Engineer: A tryptophan sits on a strand of our target, ribosomal protein S18-alanine N-acetyltransferase from Bacillota, facing both a helix and a strand of our 65-residue minibinder.

The target sequence is MEPELIVRPLGEEDVDAAATIETLCFTDPWSRDSLYRDITDNPAALYLGAYVEGKMIGFGGVWCVLDESFISTICIVPSARRMGAGSFLLESLMHAARAMGARDMTLEVRVSNAVAQRMYQNHGFTSVGLRKKYYSDNGEDAYIMWCRLEDCPREENPV

The starting binder is SSGHRSRRIKLAKRVLRKLKRYAEENPDVKLTIEYNKKDKTLTIALTDKDYGPDDPLFIIKILLE

The two are predicted to dock like this:
Amino acid sequence: MEPELIVRPLGEEDVDAAATIETLCFTDPWSRDSLYRDITDNPAALYLGAYVEGKMIGFGGVWCVLDESFISTICIVPSARRMGAGSFLLESLMHAARAMGARDMTLEVRVSNAVAQRMYQNHGFTSVGLRKKYYSDNGEDAYIMWCRLEDCPREENPV
Amino acid sequence: SSGHRSRRIKLAKRVLRKLKRYAEENPDVKLTIEYNKKDKTLTIALTDKDYGPDDPLFIIKILLE
């Protein structure tokens, strides 16, 4: 029997765990203060955590601005990848953004990150732009990817 | 996902562009922008001229550390 994957909104009590996961996933992570402020004091932001057996293994956030949304961050710890957790978390963010009134979602992804790009393509994202030297750590370009959220079921109580 | 300060500024610029267009298309809506240097927070809001600044139609707060 596989362990159950749970996705739920983050609160103030989850900030330390989320900040730790950022440092495990990125070379230039968001600071704890940025996460704290987005989770507790940003009315346009929504953050979700992914949990297995009560332990956070990933999280993500979205800024919803009128009819558009932007992924602010999304990550799964390396040890929990290949469980489909990234796809489930992404789907949850897309549903939540739709419930908040967004019709579109955009994100940035390293041109070298083919695995993430494939996951986004499987969820209806397409490349709509290239931003040269977008990532400051190594000067890597980003694809800007976009999807229409109208094809996702609208939920009355998002996860 | 690297370069978080630069990415937050880029996201903030996209938000501003979107909200400026909305305000241009809706003459009863006012766009306000405030930056607090002490806590490094950018606040962007849309208010309806009939509802006053304490009840914004939209507000976002972005830490630009």

Analyst: That is the target's W63, with its V65 and F70 nearby. All structures and binding effects here are computed estimates that experiments would have to confirm.

Engineer: Each mutant is made from the best design so far and compared with it. The binder's helix residue H4 rests on target W30. Would swapping in H4R improve our hit?

Analyst: No, it is predicted to be a lateral change, so we keep H4. The arginine only grazes target D28, suggesting that the histidine's packing is dispensable.

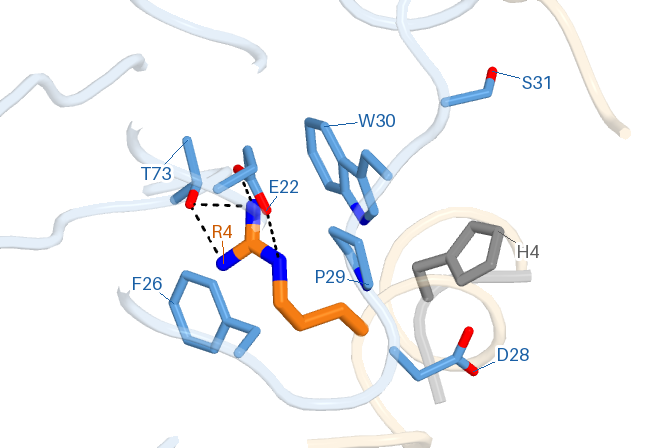
H4R near target D28 and W30, with the old side chain gray, the new one orange and target residues blue. These views use one predicted model apiece and draw its polar contacts as dashes; some don't hold up in repeat predictions, and the text doesn't count them.

Engineer: Also in the helix, G3 skims target D28 and S136, while R8 lies against W30, S34 and W63 and forms a salt bridge with D38. Can I order G3Y with R8K without losing binding?

Analyst: No, predicted binding drops. The tyrosine adds packing and hydrogen bonds around target S136 and D137. The lysine touches W30 and hydrogen-bonds to S34 but misses D38 and W63, so positive charge alone may not suffice, though either mutation could be responsible.

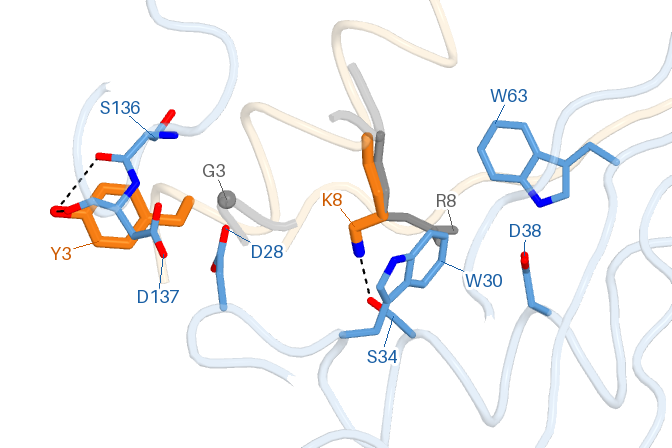
G3Y and R8K with target D28, W30, D38 and S136.

Engineer: E65, at the binder's tail, hydrogen-bonds to target S31 and S34. Does E65N, with R8V replacing the arginine at D38, make a better binder?

Analyst: No, a worse one in the model. Valine retains only target W30, and asparagine only S34. Both shorter side chains give up contacts, so the blame cannot be divided.

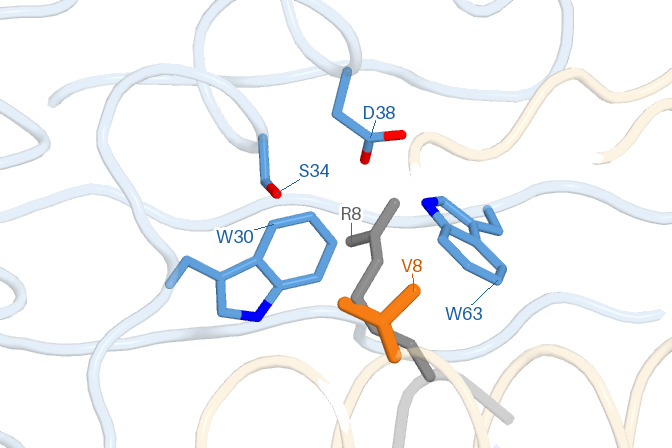
R8V with target W30, S34, D38 and W63.

Engineer: Compare R8N plus K20E with the best design so far. R8 spans both target tryptophans, while helix residue K20 has no steady partner. Which binds more tightly?

Analyst: The best design so far, by prediction. Asparagine hardly reaches target W30 and W63, and E20 finds no partner either, which makes position 8 the likelier cause.

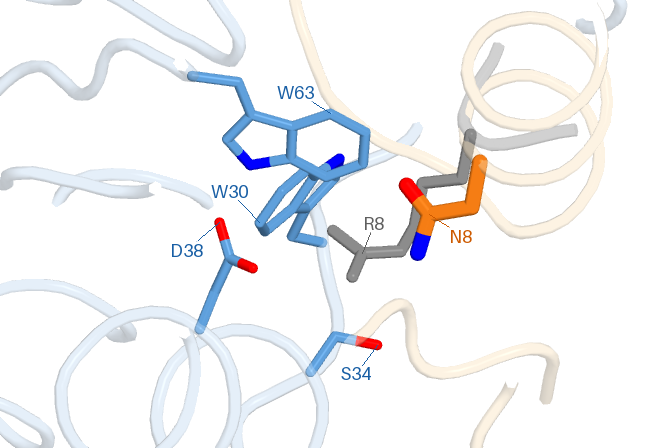
R8N with target W30, D38 and W63.

Engineer: L11, mid-helix, sits against target W63 and F70. Would L11F improve our hit?

Analyst: No, a large setback is predicted. The model cannot place this mutant with confidence, so its contacts are unknown. A rigid ring may be too bulky between those aromatics.

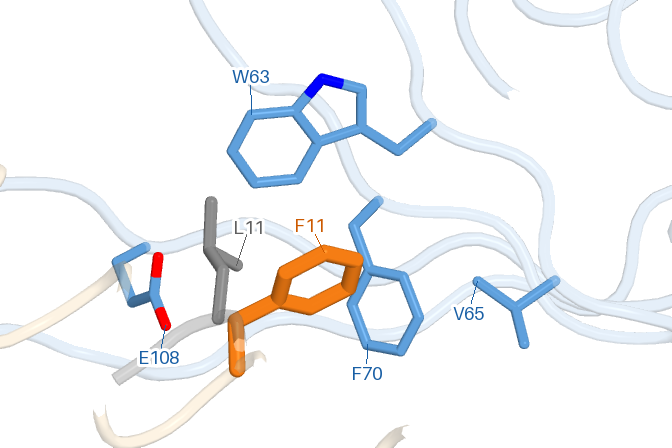
L11F with target W63, V65 and F70.

Engineer: Can I safely order R8H, putting a ring where arginine meets target W30, W63 and D38?

Analyst: No, binding is expected to fall. Histidine keeps only W30. It is shorter and mostly uncharged, so it probably cannot span the same surface.

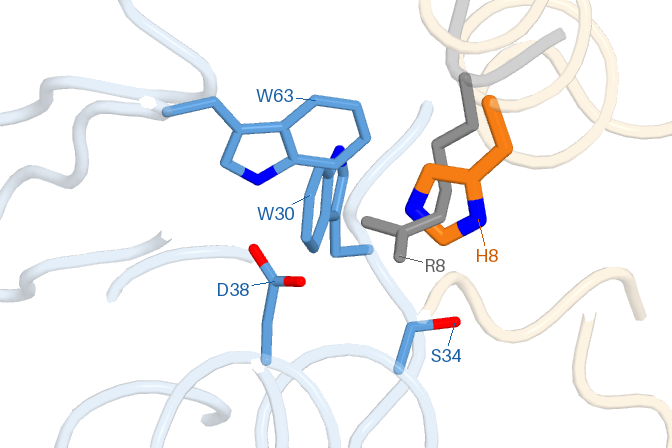
R8H with target W30, D38 and W63.

Engineer: Does E65A, replacing the glutamate that bonds to target S31 and S34, make a better binder?

Analyst: No, a worse one, as modelled. Alanine just brushes S34, and the binder's R8 also loses its bridge to target D38. The glutamate plausibly anchors the tail by accepting hydrogen bonds from the serines.

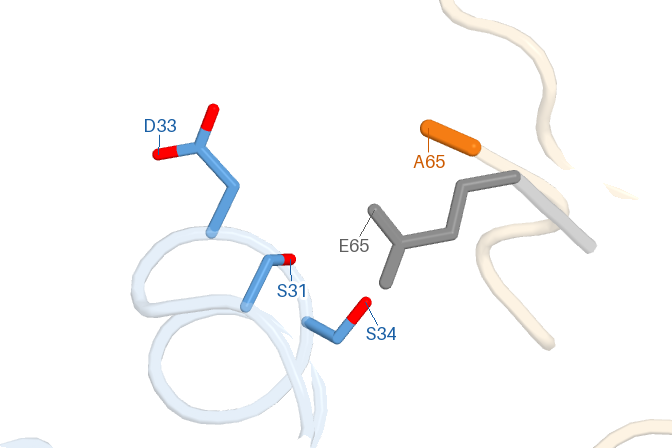
E65A with target S31, D33 and S34.

Engineer: Helix residue R7 bonds to the backbone of target S72 and leans on Y134, while strand residue I59 touches P43. Which binds more tightly, R7Q plus I59L or the best design so far?

Analyst: The mutant is predicted to, so both mutations carry forward. Glutamine keeps target Y134 but drops the S72 bond, and leucine keeps P43. The binder's R14 also approaches the like-charged target R131. These contacts do not explain the gain, and neither mutation can be credited alone.

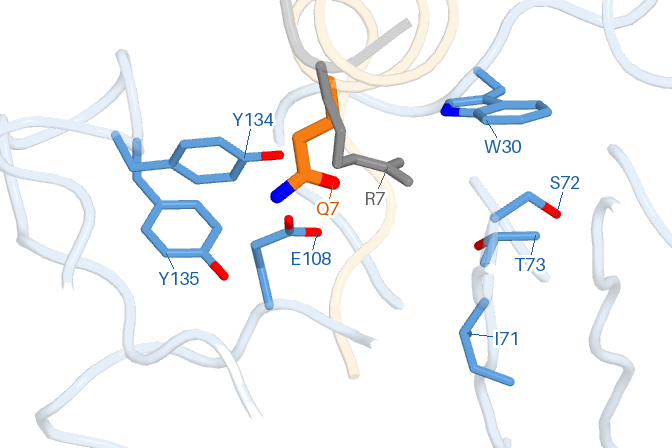
R7Q with target S72, Y134 and Y135.

Engineer: In this design, G3 lightly touches target F26 and D28. Would swapping in G3Q improve things?

Analyst: No, the prediction is a setback. Q3 bonds to target D28 through its backbone and meets Y135, but the binder's R5 and R14 lose hydrogen bonds to D28 and T106. A side chain here may nudge the helix out of position.

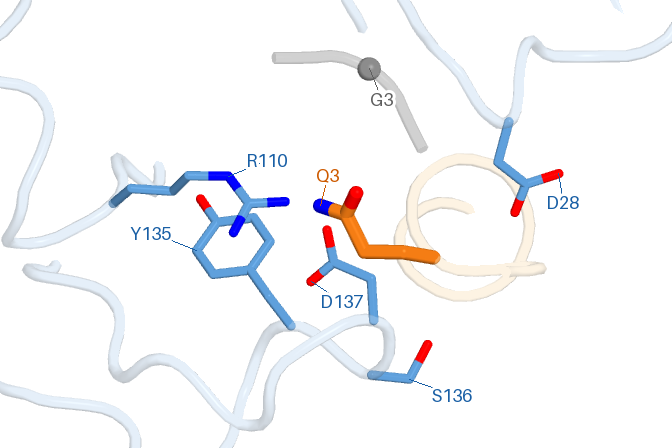
G3Q with target D28 and Y135, the old binder overlaid on the new pose.

Engineer: L11 now contacts target W63 and S72, and R8 still bridges to D38. Can I order R8N with L11M and keep binding?

Analyst: No, predicted binding falls sharply. Methionine lies against target W63 and F70, but asparagine scarcely meets either tryptophan. Losing arginine's reach may be enough, although this pair cannot show that.

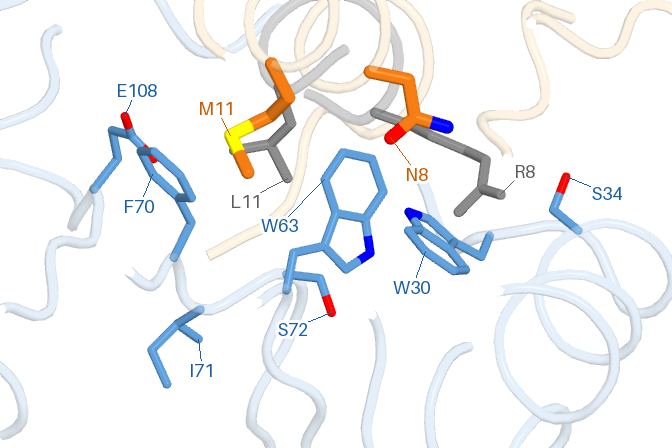
L11M and R8N with target W30, W63 and F70.

Engineer: Does R8W make a better binder, given that R8 lies against both target tryptophans?

Analyst: No, a much worse one in the model. The indole touches target W30, D38 and W63 but cannot form a salt bridge, and the binder's H4, R5 and R14 lose hydrogen bonds. Bulk apparently cannot replace a flexible, charged side chain.

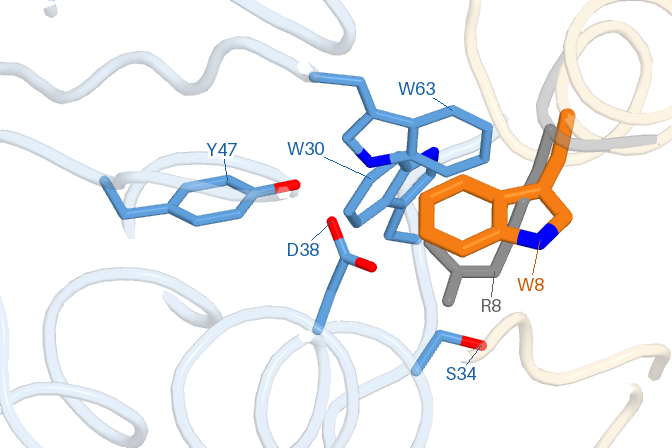
R8W with target W30, D38 and W63.

Engineer: V15, further along the helix, nestles among target W63, V65 and F70. Which binds more tightly, V15M or the best design so far?

Analyst: The best design so far, by a wide predicted margin. Methionine retains W63 and V65 but loses F70. A compact, branched side chain probably fits this patch more closely.

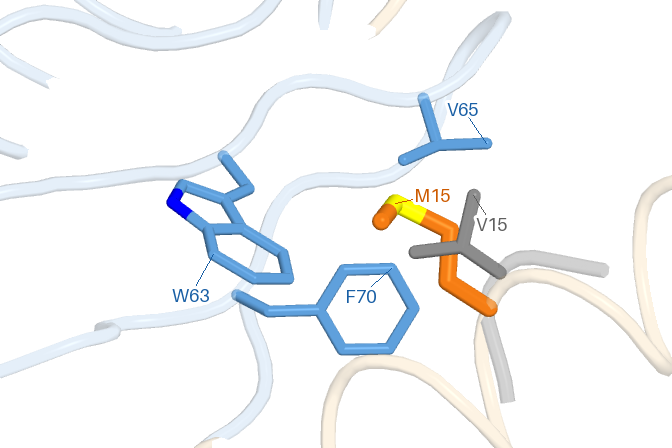
V15M with target W63, V65 and F70.

Engineer: S2, in the binder's opening loop, grazes target F26, R110 and Y135, and L11 meets W63 and S72. Would S2G with L11V improve our hit?

Analyst: No, it is a large predicted setback. Glycine skims target F26 and S72, valine keeps only W63, and the binder's V15 loses W63. Valine may underfill the space, but the glycine's effect is not separated.

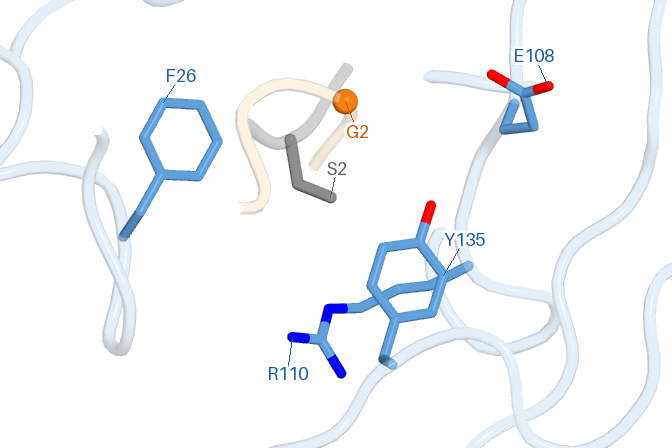
S2G with target F26, R110 and Y135.

Engineer: Helix residue L19 covers target V65 and L66, while G3 is just within reach of F26 and D28. Can I order G3S with L19F without worry?

Analyst: No, expect much weaker binding. Serine hydrogen-bonds to target D28 and S136, and phenylalanine keeps leucine's partners, but the pose shifts and the binder's Q7 leaves Y134. Either larger side chain might displace the helix.

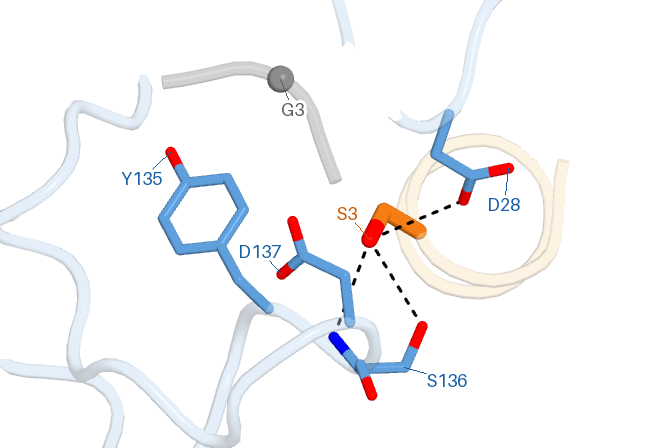
G3S with target D28 and S136, the old binder overlaid on the new pose.

Engineer: Does R8N alone, replacing the arginine at target W30, S34, W63 and D38, make a better binder?

Analyst: No, the prediction is far worse. Asparagine touches both tryptophans but loses S34 and D38, probably for lack of length and charge. This mutation could therefore account for the earlier drop alongside L11M.

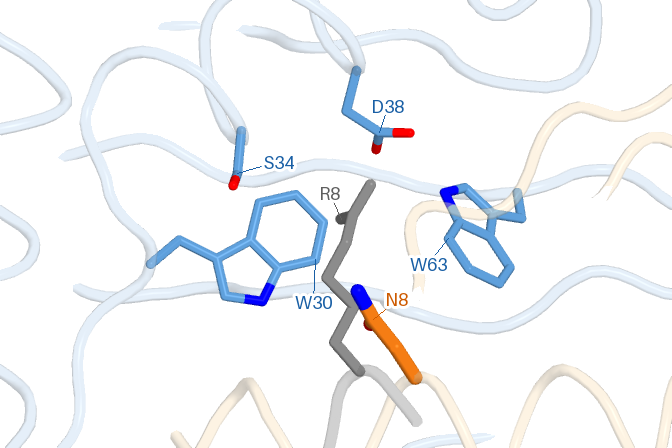
R8N with target W30, S34, D38 and W63.

Engineer: R5, early in the helix, hydrogen-bonds to the target's backbone at D28 and P29. Which binds more tightly, R5F or the best design so far?

Analyst: The model favors the best design so far. Phenylalanine finds no lasting contact, and the binder's H4 loses its backbone bond to target W30. A polar side chain seems better suited beside this loop.

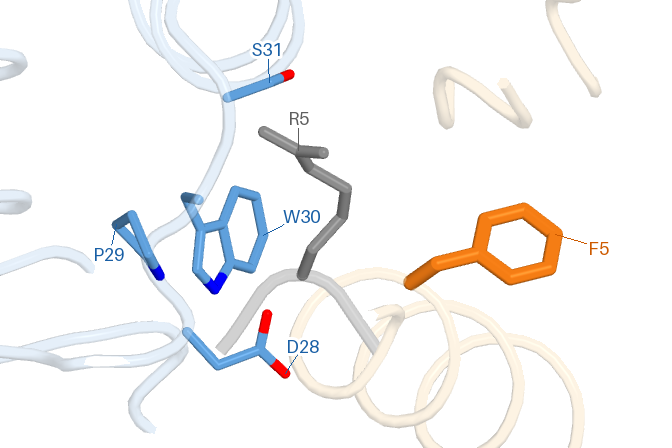
R5F with target D28, P29 and W30.

Engineer: Strand residue K61 pairs with target D41, bonds to N42 through its backbone and touches P43. R8 pairs with D38. Would R8E with K61R improve our hit?

Analyst: No, a major setback is predicted. R61 preserves the D41 and N42 links, though not the packing. E8 still meets the tryptophans but puts negative charge beside target D38. That repulsion is the likelier cause, although K61R is not tested alone.

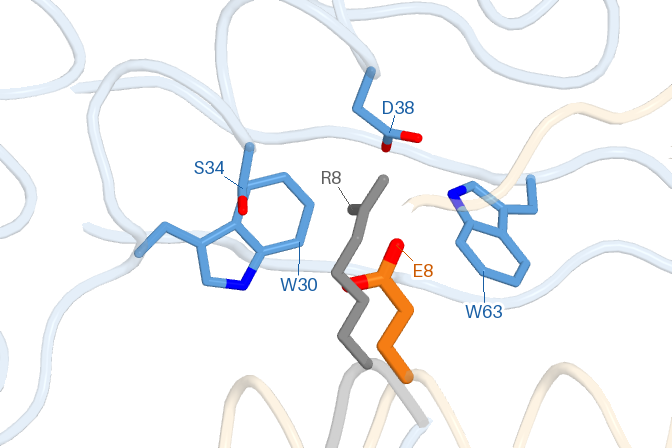
R8E with target W30, D38 and W63.

Engineer: I60, on the same strand, contacts target A44 and W63. Can I order I60M without losing binding?

Analyst: Yes, binding is predicted to improve, and this becomes the best design so far. Methionine keeps both partners and may settle against them more easily, being unbranched. The binder's R14 gains packing on target T106, yet R8 loses its D38 bridge and H4 and R5 lose backbone bonds. The contacts thus leave the gain partly unexplained, and that bridge is probably not arginine's whole value.

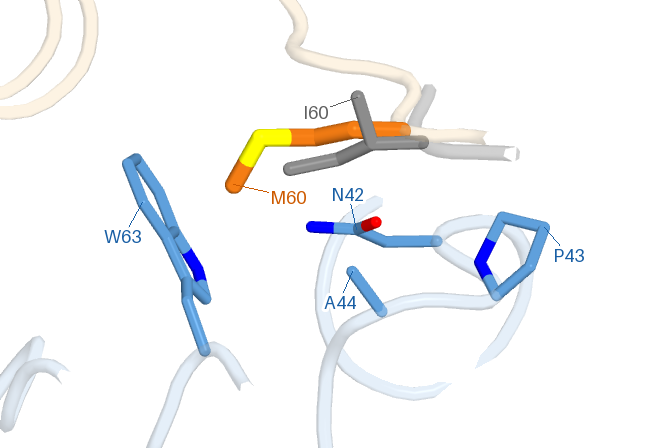
I60M with target P43, A44 and W63.

Engineer: Here L11 rests on target W63, and E65 bonds to S31 and S34 close to the negative D33. Does L11M with E65N make a better binder?

Analyst: No, a worse one by prediction. Methionine touches target W63 and S72, while asparagine avoids the charge repulsion but loses the serine bonds. That loss echoes E65A, though methionine may contribute too.

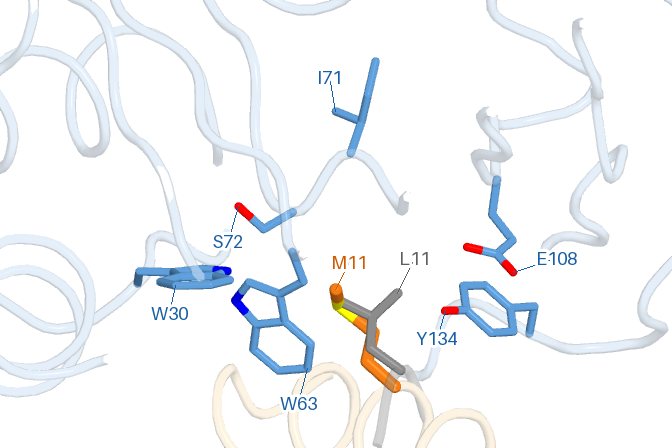
L11M with target W30, W63 and S72.

Engineer: Which design is best overall?

Analyst: The one carrying R7Q, I59L and I60M, which has a confidently modelled interface and is predicted to bind far better than the start.

Its sequence is SSGHRSQRIKLAKRVLRKLKRYAEENPDVKLTIEYNKKDKTLTIALTDKDYGPDDPLFLMKILLE

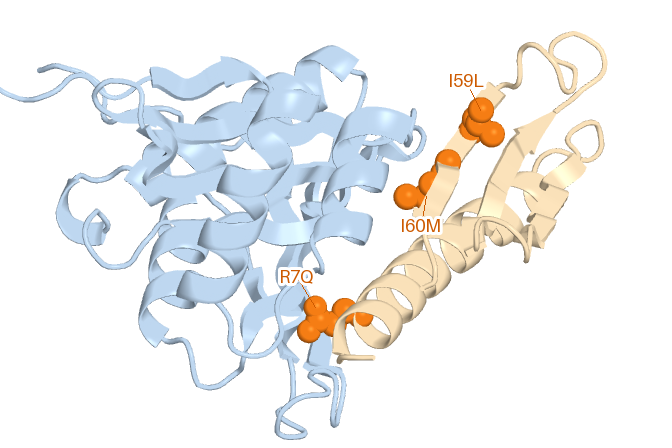
The final complex, with the target pale blue, the binder pale orange and side chains that differ from the start as orange spheres.

Engineer: What does this target want from a binder?

Analyst: The predictions favor closely fitted aliphatic side chains around target W63: leucine at binder position 11, valine at 15 and methionine at 60. The binder's L19, Y22, L46 and F58 extend that nonpolar surface over target V65 and L66, though none is varied alone.

Around this core, they favor arginine at 8 against target W30 and S34, glutamate at 65 for S31 and S34, and arginine over phenylalanine at 5. Glutamine at 7 and leucine at 59 are supported as a pair. The binder's R14, K18 and K61 supply positive charge to target E108, D67 and E68, and D41, respectively, while position 4 tolerates histidine or arginine.

The predictions argue against replacing R8, enlarging L11 to phenylalanine, lengthening V15 or trimming E65. Glycine remains the preferred residue at 3, where mutants that add contacts still fare worse.